# Side-chain chemistry of a minibinder against an anti-sigma factor antagonist

How can a small helical protein cover a surface that mixes exposed hydrocarbon with charges of both signs? It has to shield the nonpolar groups from water without leaving charged ones stranded. That was the problem posed by this site on an anti-sigma factor antagonist from Actinomycetota.

Target sequence: MAEAMGSDWRPGMSNSEKAPFAISAERRDGVARIHAHGELDLETVPLLERALEAVDQLELTRVVLDFRDLRFVDSTGVHAILRAHTRATENGSVLVVVNSSENVRKVFELTRTDYLFQITSDDPIEAQSDRGPDWVPIAIPETTDG

Starting binder, 67 residues: NKIFRRYDKEPFLEMLEKFEGLNEKEIKDEFREKLDQIEELSEEEKKRIRKAFNNMIKDAFEFRKEQ

Folding the sequences together gives this model.
């Protein structure tokens, strides 16, 4: 019987681990959730910041940064998250970071930024998914016409 | 980009306040020592993180000095 745990790779499950940095955003009611995959560093932070700008325009009350699929973050990535916290505060909203990676969590702790925003290992929105209308994608303009 | 760079430094100054009483060298040394203990990170990953942190701390101290 195949194990359902996602802590390690499993046979036949390899393509998402090899994917380059990817980001997507979605909304439900007053909440935005931004998913980031891969590595967050100087080269990829601009993509996160474009997603945050798109979310900012919607005037939502809560922003969830879902970093459970991040494999790496450096101090440049942490800085971008601090900026996101500042934007959320200025917009009267709350920022939550969802993370299950030990190495990523420790980087937040080493930079002494974990106190500035909420970091959790569980997505608090999923605790209410039994009420669930579907999430609606948020367009992140960036490529051709912007 | 100059606008983003000015806004970018304000969170760094807030971060520096959490290293109360430590100078630039002490902050970098403490970060490196604790970073080296994280077993989940490869040596290459540790090098990338340390370089980015050292640059951020250097910039923050230079910015604060100009205030």
């Amino acid at each position: 019987m195949a194990e359902a745990m996602g802590s390690d790779w499993r046979p036949g499950m390899s393509n998402s681990e090899k994917a380059p940095f990817a980001i997507s955003a979605e909304r439900r009611d007053g909440v935005a959730r931004i998913h980031a995959h891969g590595e967050l560093d100087l080269e990829t932070v601009p993509l996160l910041e474009r997603a945050l700008e798109a979310v900012d325009q919607l005037e939502l009350t809560r922003v969830v940064l879902d970093f459970r699929d991040l494999r790496f973050v450096d101090s440049t990535g942490v800085h971008a998250i601090l900026r996101a916290h500042t934007r959320a505060t200025e917009n009267g909203s709350v920022l939550v970071v969802v993370n299950s990676s030990e190495n990523v969590r420790k980087v937040f702790e080493l930079t002494r930024t974990d106190y500035l925003f909420q970091i959790t290992s569980d997505d608090p929105i999923e605790a209410q998914s039994d009420r669930g209308p579907d999430w609606v994608p948020i367009a992140i303009p960036e490529t051709t016409d912007g | 980009n100059k606008i983003f760079r000015r806004y970018d430094k304000e969170p760094f100054l807030e971060m520096l306040e959490k290293f109360e009483g430590l100078n630039e060298k002490e902050i970098k040394d403490e970060f490196r020592e604790k970073l080296d203990q994280i077993e989940e990170l490869s040596e290459e990953e540790k090098k990338r993180i340390r370089k980015a942190f050292n640059n951020m701390i250097k910039d923050a101290f230079e910015f604060r000095k100009e205030q």

All structures and outcomes here are model predictions, untested by experiment. Each round mutated the working design, the best binder so far, and was judged against it.

## Round 1: F4->R

Consider F4->R, in the binder's N-terminal loop. Predicted affinity was neither raised nor lowered. Neither the aromatic ring nor the positive arginine kept in contact with the target. Elsewhere, binder Y7 gained a hydrogen bond to target E90, while binder D8 lost its salt bridge to target R83.

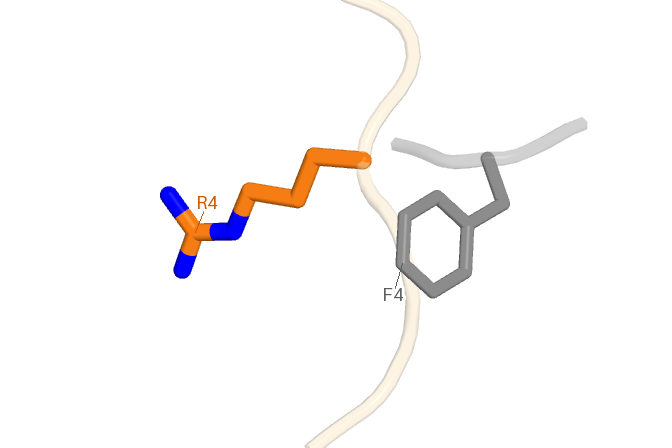
F4->R, with the old binder overlaid on the new pose and no target residue near enough to draw; close-ups show old side chains in gray, new ones in orange and target residues in blue. These views use one predicted model apiece and draw its polar contacts as dashes; a bond that most other predictions lack is treated as absent in the text.

## Round 2: E14->Q

The E14->Q variant probably bound as strongly as the working design. Both side chains, in helix 1, only grazed target L116, so removing the charge disturbed no pairing across the interface.

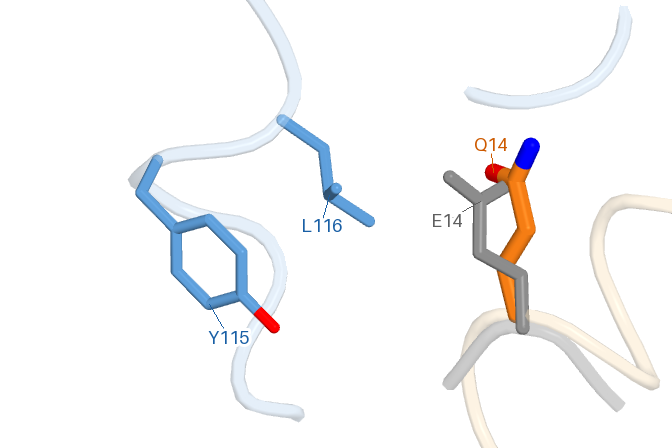
E14->Q with target Y115 and L116.

## Round 3: F4->D

Put simply, F4->D left the modelled binder sticking just as before. Aspartate also made no lasting target contact, and the bridge from binder D8 to target R83 again disappeared. In this design, position 4 seemed indifferent to charge.

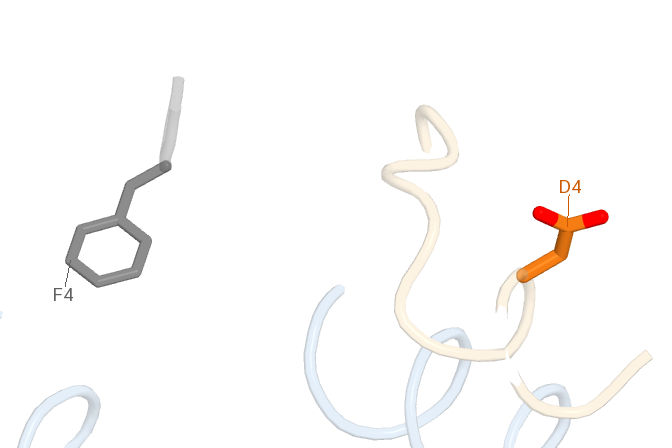
F4->D, with the old binder overlaid on the new pose and no target residue near enough to draw.

## Round 4: F31->Y

Against the target, F31->Y was predicted to perform far better, and it became the working design. In helix 2, phenylalanine had rested against target L110; tyrosine kept that contact and reached T111 too. A ring tipped with a hydroxyl plausibly suited this boundary between leucine and the more polar threonine.

Other changes may have contributed. Binder F4 and E10 engaged target H79, the latter by a hydrogen bond, while binder K18 let go of target R112.

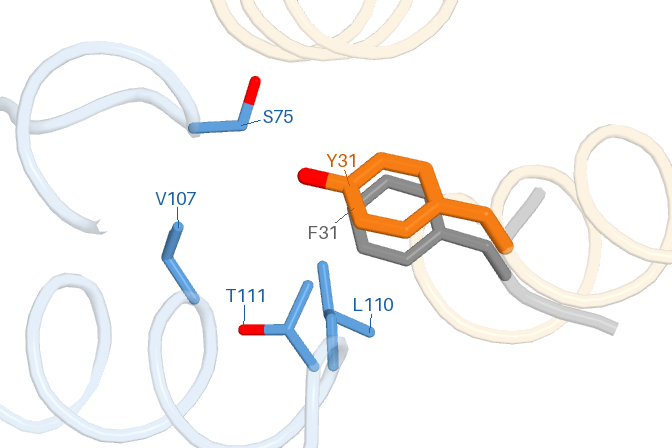
F31->Y with target S75, V107, L110 and T111.

## Round 5: L41->H

With L41->H, computed affinity fell sharply. Leucine, in the loop between helices 2 and 3, had leaned on target N103. The variant could not be placed reliably, so it is only an inference that a polar ring fitted this spot poorly.

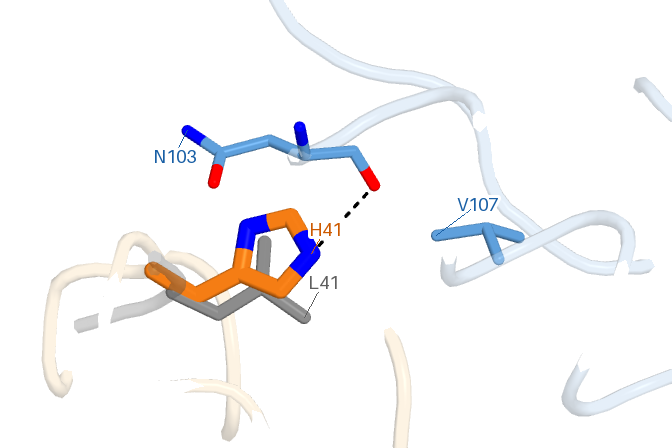
L41->H with target N103 and V107.

## Round 6: A52->S

The A52->S variant likely bound about as strongly as the working design. Serine in helix 3 preserved alanine's contact with target D74 and hydrogen-bonded to target S75. However, the binder shifted and its E10 lost the bond to target H79. A new hydrogen bond need not bring a net gain.

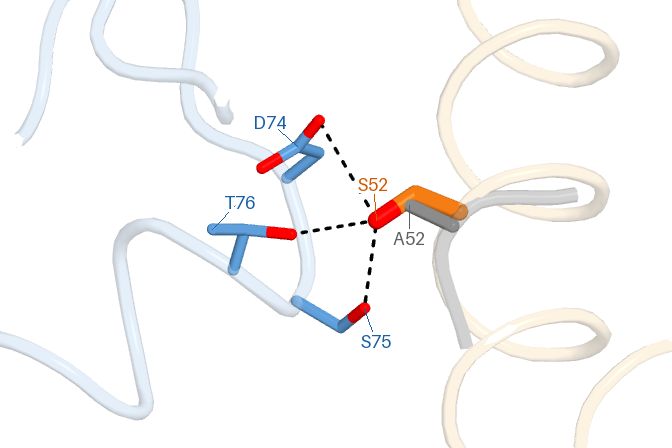
A52->S with target D74, S75 and T76.

## Round 7: D8->N

D8->N made no real difference to predicted binding. In the working design, this loop aspartate now only brushed target R83, as did the neutral asparagine. Binder F4 and E10 both lost their contacts with target H79, suggesting that these were dispensable.

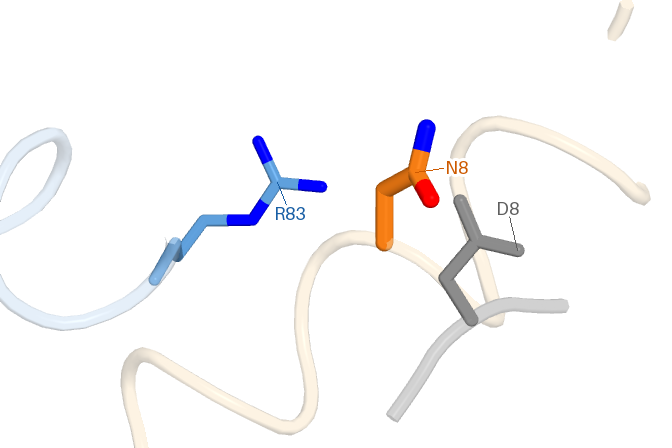
D8->N with target R83, the old binder overlaid on the new pose.

## Round 8: F19->Y

In the model, F19->Y performed on par with the working design. Neither ring at this helix 1 position held a persistent target contact, so the hydroxyl had no evident partner there. Binder M15 lost touch with target T111 without apparent net cost.

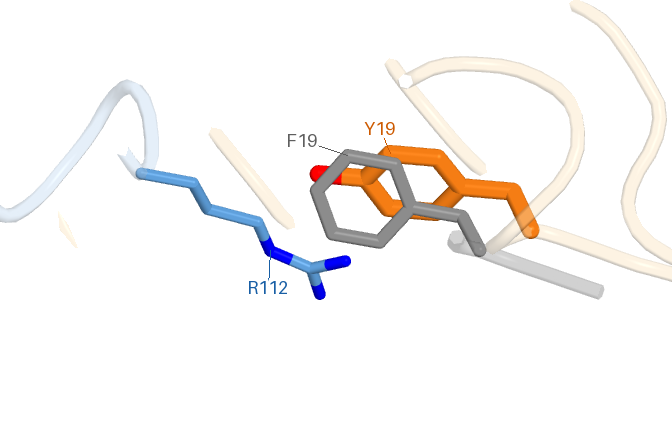
F19->Y with target R112.

## Round 9: R48->N

Consider R48->N, in helix 3. Predicted affinity was greatly lowered. Arginine had formed salt bridges with target E39 and D41 while lying against target F72. Short, neutral asparagine presumably could not do both jobs, although its placement was too uncertain to read contacts from.

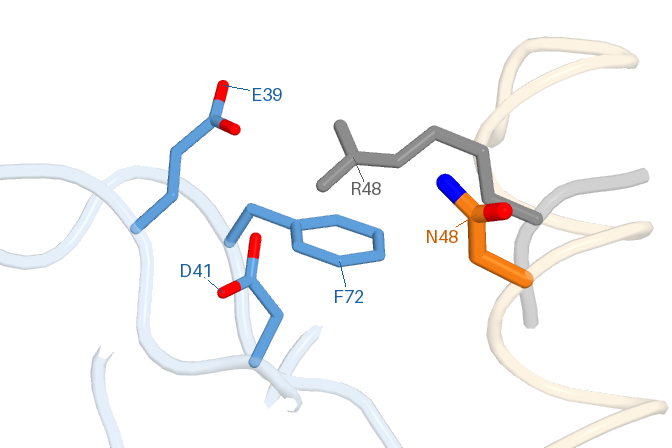
R48->N with target E39, D41 and F72.

## Round 10: E40->K

The E40->K variant probably bound much less strongly. This loop glutamate had touched target E102, N103 and K106, forming a salt bridge with the lysine. Reversing the charge would turn that attraction into repulsion. This is a likely explanation, though no dependable binding arrangement emerged to check it.

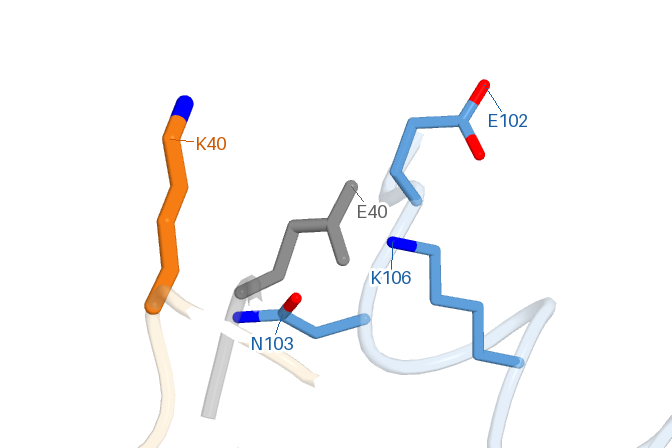
E40->K with target E102, N103 and K106.

## Round 11: F19->E

Put simply, F19->E made the modelled binder stick far less tightly. Glutamate gained a salt bridge to target R112 where phenylalanine had no regular contact, so the position's own contacts do not explain the loss. Since tyrosine was tolerated, an aromatic ring may support the binder's fold here.

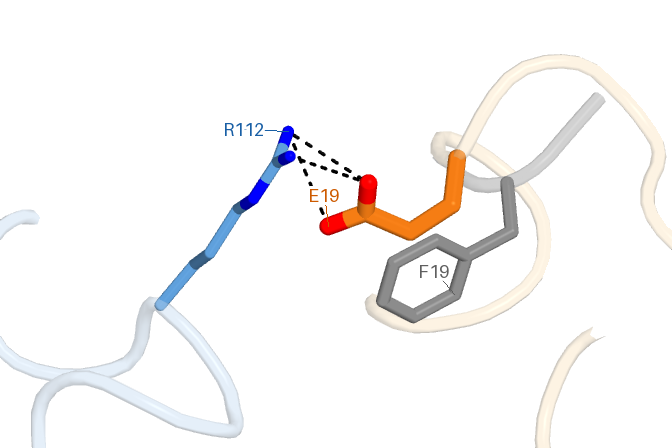
F19->E with target R112.

## Round 12: F53->P

Against the target, F53->P was predicted to perform far worse. Phenylalanine had lain against target S75 and hydrogen-bonded to it through the backbone. Proline retained that bond, but touched target T76 instead, and the binder moved. Proline lacks the amide hydrogen a helix relies on, so it may have distorted helix 3 as well as removing a large ring.

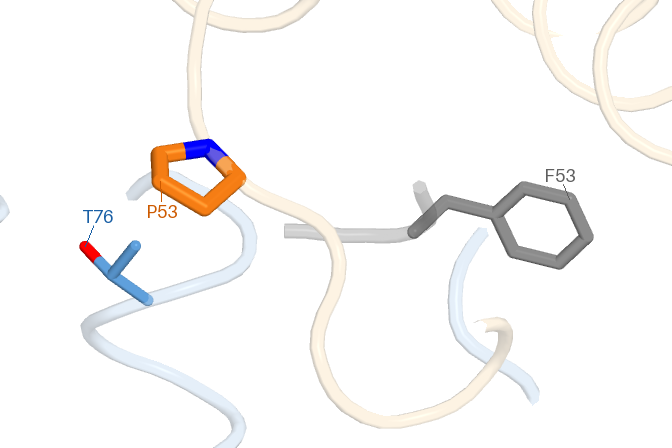
F53->P with target T76, the old binder overlaid on the new pose.

## Round 13: M15->A

M15->A, in helix 1, lowered the computed affinity. Methionine had reached target T111, whereas alanine only skimmed target T111 and T113. Shortening the side chain probably left a gap in the nonpolar packing.

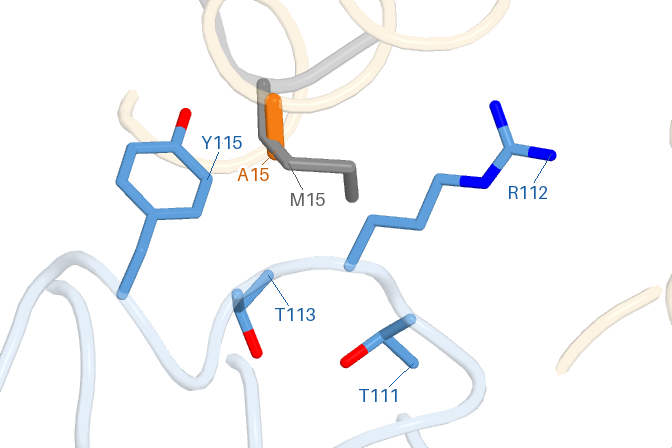
M15->A with target T111, R112, T113 and Y115.

## Round 14: A52->V

The A52->V variant was expected to bind much less strongly. Valine kept the contact with target D74 and added one with S75, while binder Y31 gained a hydrogen bond to that serine. More contact evidently did not mean a better fit. Given that A52->S was tolerated, branched valine may have been too bulky, or too awkward in a helix.

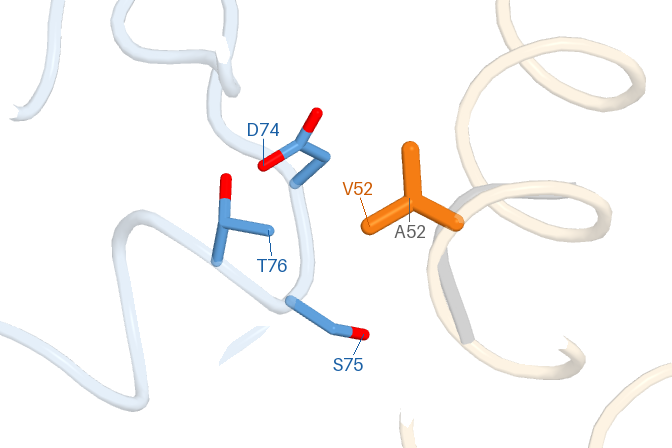
A52->V with target D74, S75 and T76.

## Round 15: R48->S

R48->S left the binder sticking far less tightly in the model, which again offered no trustworthy placement. Serine, like asparagine, lacks the charge and reach that let arginine engage target E39, D41 and F72. Both results pointed to a need for a long, positive side chain.

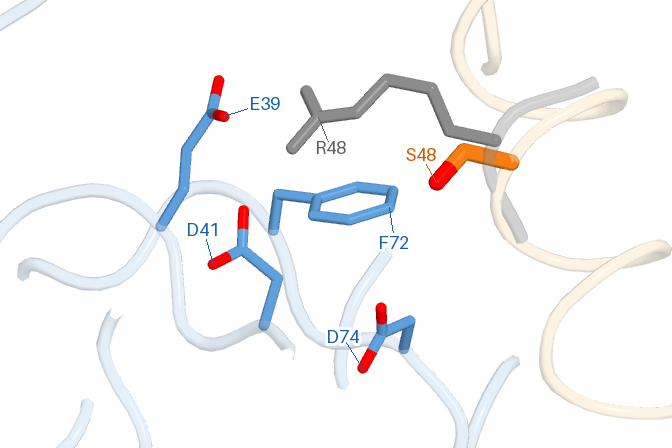
R48->S with target E39, D41, F72 and D74.

## Round 16: Y7->E

Y7->E was predicted to perform better, and it joined F31->Y in the working design. Neither loop residue touched the target consistently, so any effect was probably indirect. Binder K9 gained contact with target T86, and binder R5 no longer sat near the like-charged target R83. That repulsion had also vanished in rounds without a gain, so the cause remained uncertain.

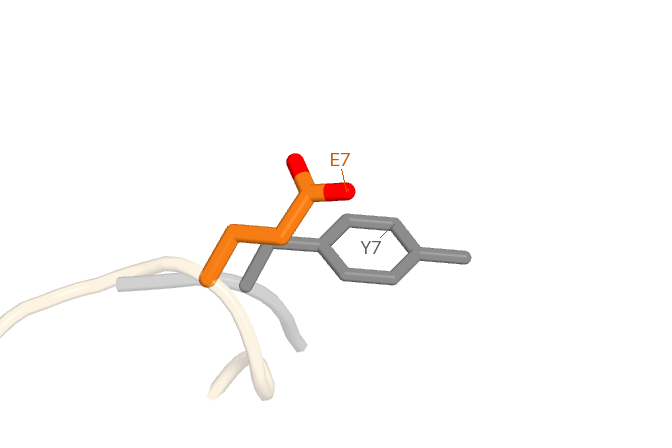
Y7->E, with no target residue near enough to draw.

## Round 17: F12->N

Consider F12->N, in helix 1. Predicted affinity was lowered. Phenylalanine had rested against target H79; asparagine stayed in contact and added a hydrogen bond. Yet the binder shifted, its F4 and E10 left H79, and its K9 left target T86. A broad ring seemed to seat against the histidine better than a small amide.

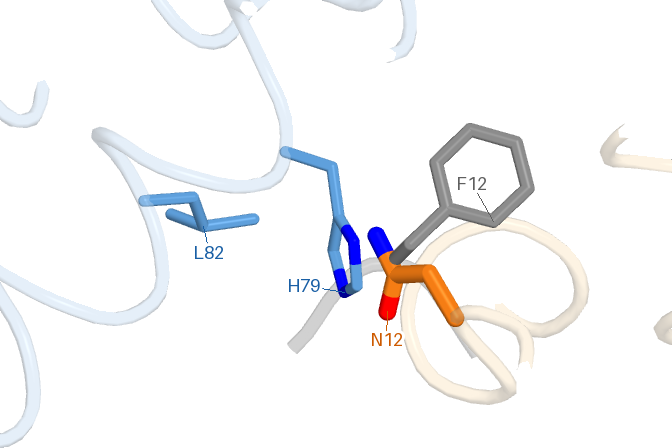
F12->N with target H79 and L82, the old binder overlaid on the new pose.

## What this target wants from a binder

The best design carried Y7->E/F31->Y. It was predicted to bind far better than the starting binder, with a confidently modelled interface.

Final sequence: NKIFRREDKEPFLEMLEKFEGLNEKEIKDEYREKLDQIEELSEEEKKRIRKAFNNMIKDAFEFRKEQ

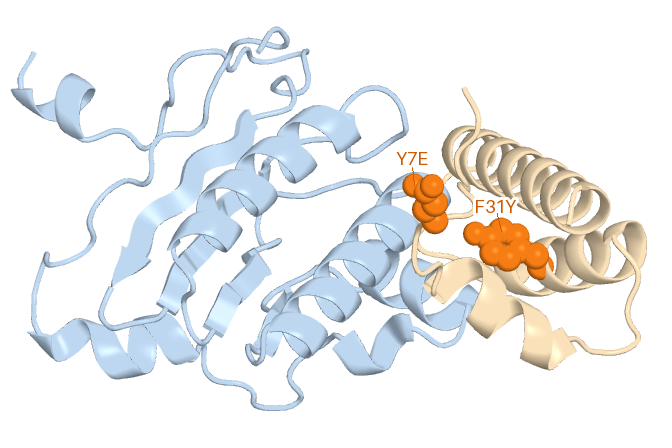
The final complex, with the target in pale blue, the binder in pale orange and the side chains that differ from the start as orange spheres.

The predictions favor complementary charges at two places: binder R48 against target E39, D41 and F72, and binder E40 beside target K106. They favor tyrosine at binder position 31 over target L110, and substantial nonpolar side chains at positions 12, 15, 41 and 53, facing target H79, T111, N103 and S75, respectively. Binder L35, I38, I49 and M56 also lined the interface but were never varied.

The model prefers a small residue, alanine or serine, at binder position 52, an aromatic ring at 19, and glutamate over tyrosine at 7. Positions 4, 8 and 14 accepted the replacements tried. The predictions argue against shortening R48, reversing the charge at 40, putting branched bulk at 52 or proline at 53, and trading the rings at 12 or 19 for a single polar interaction.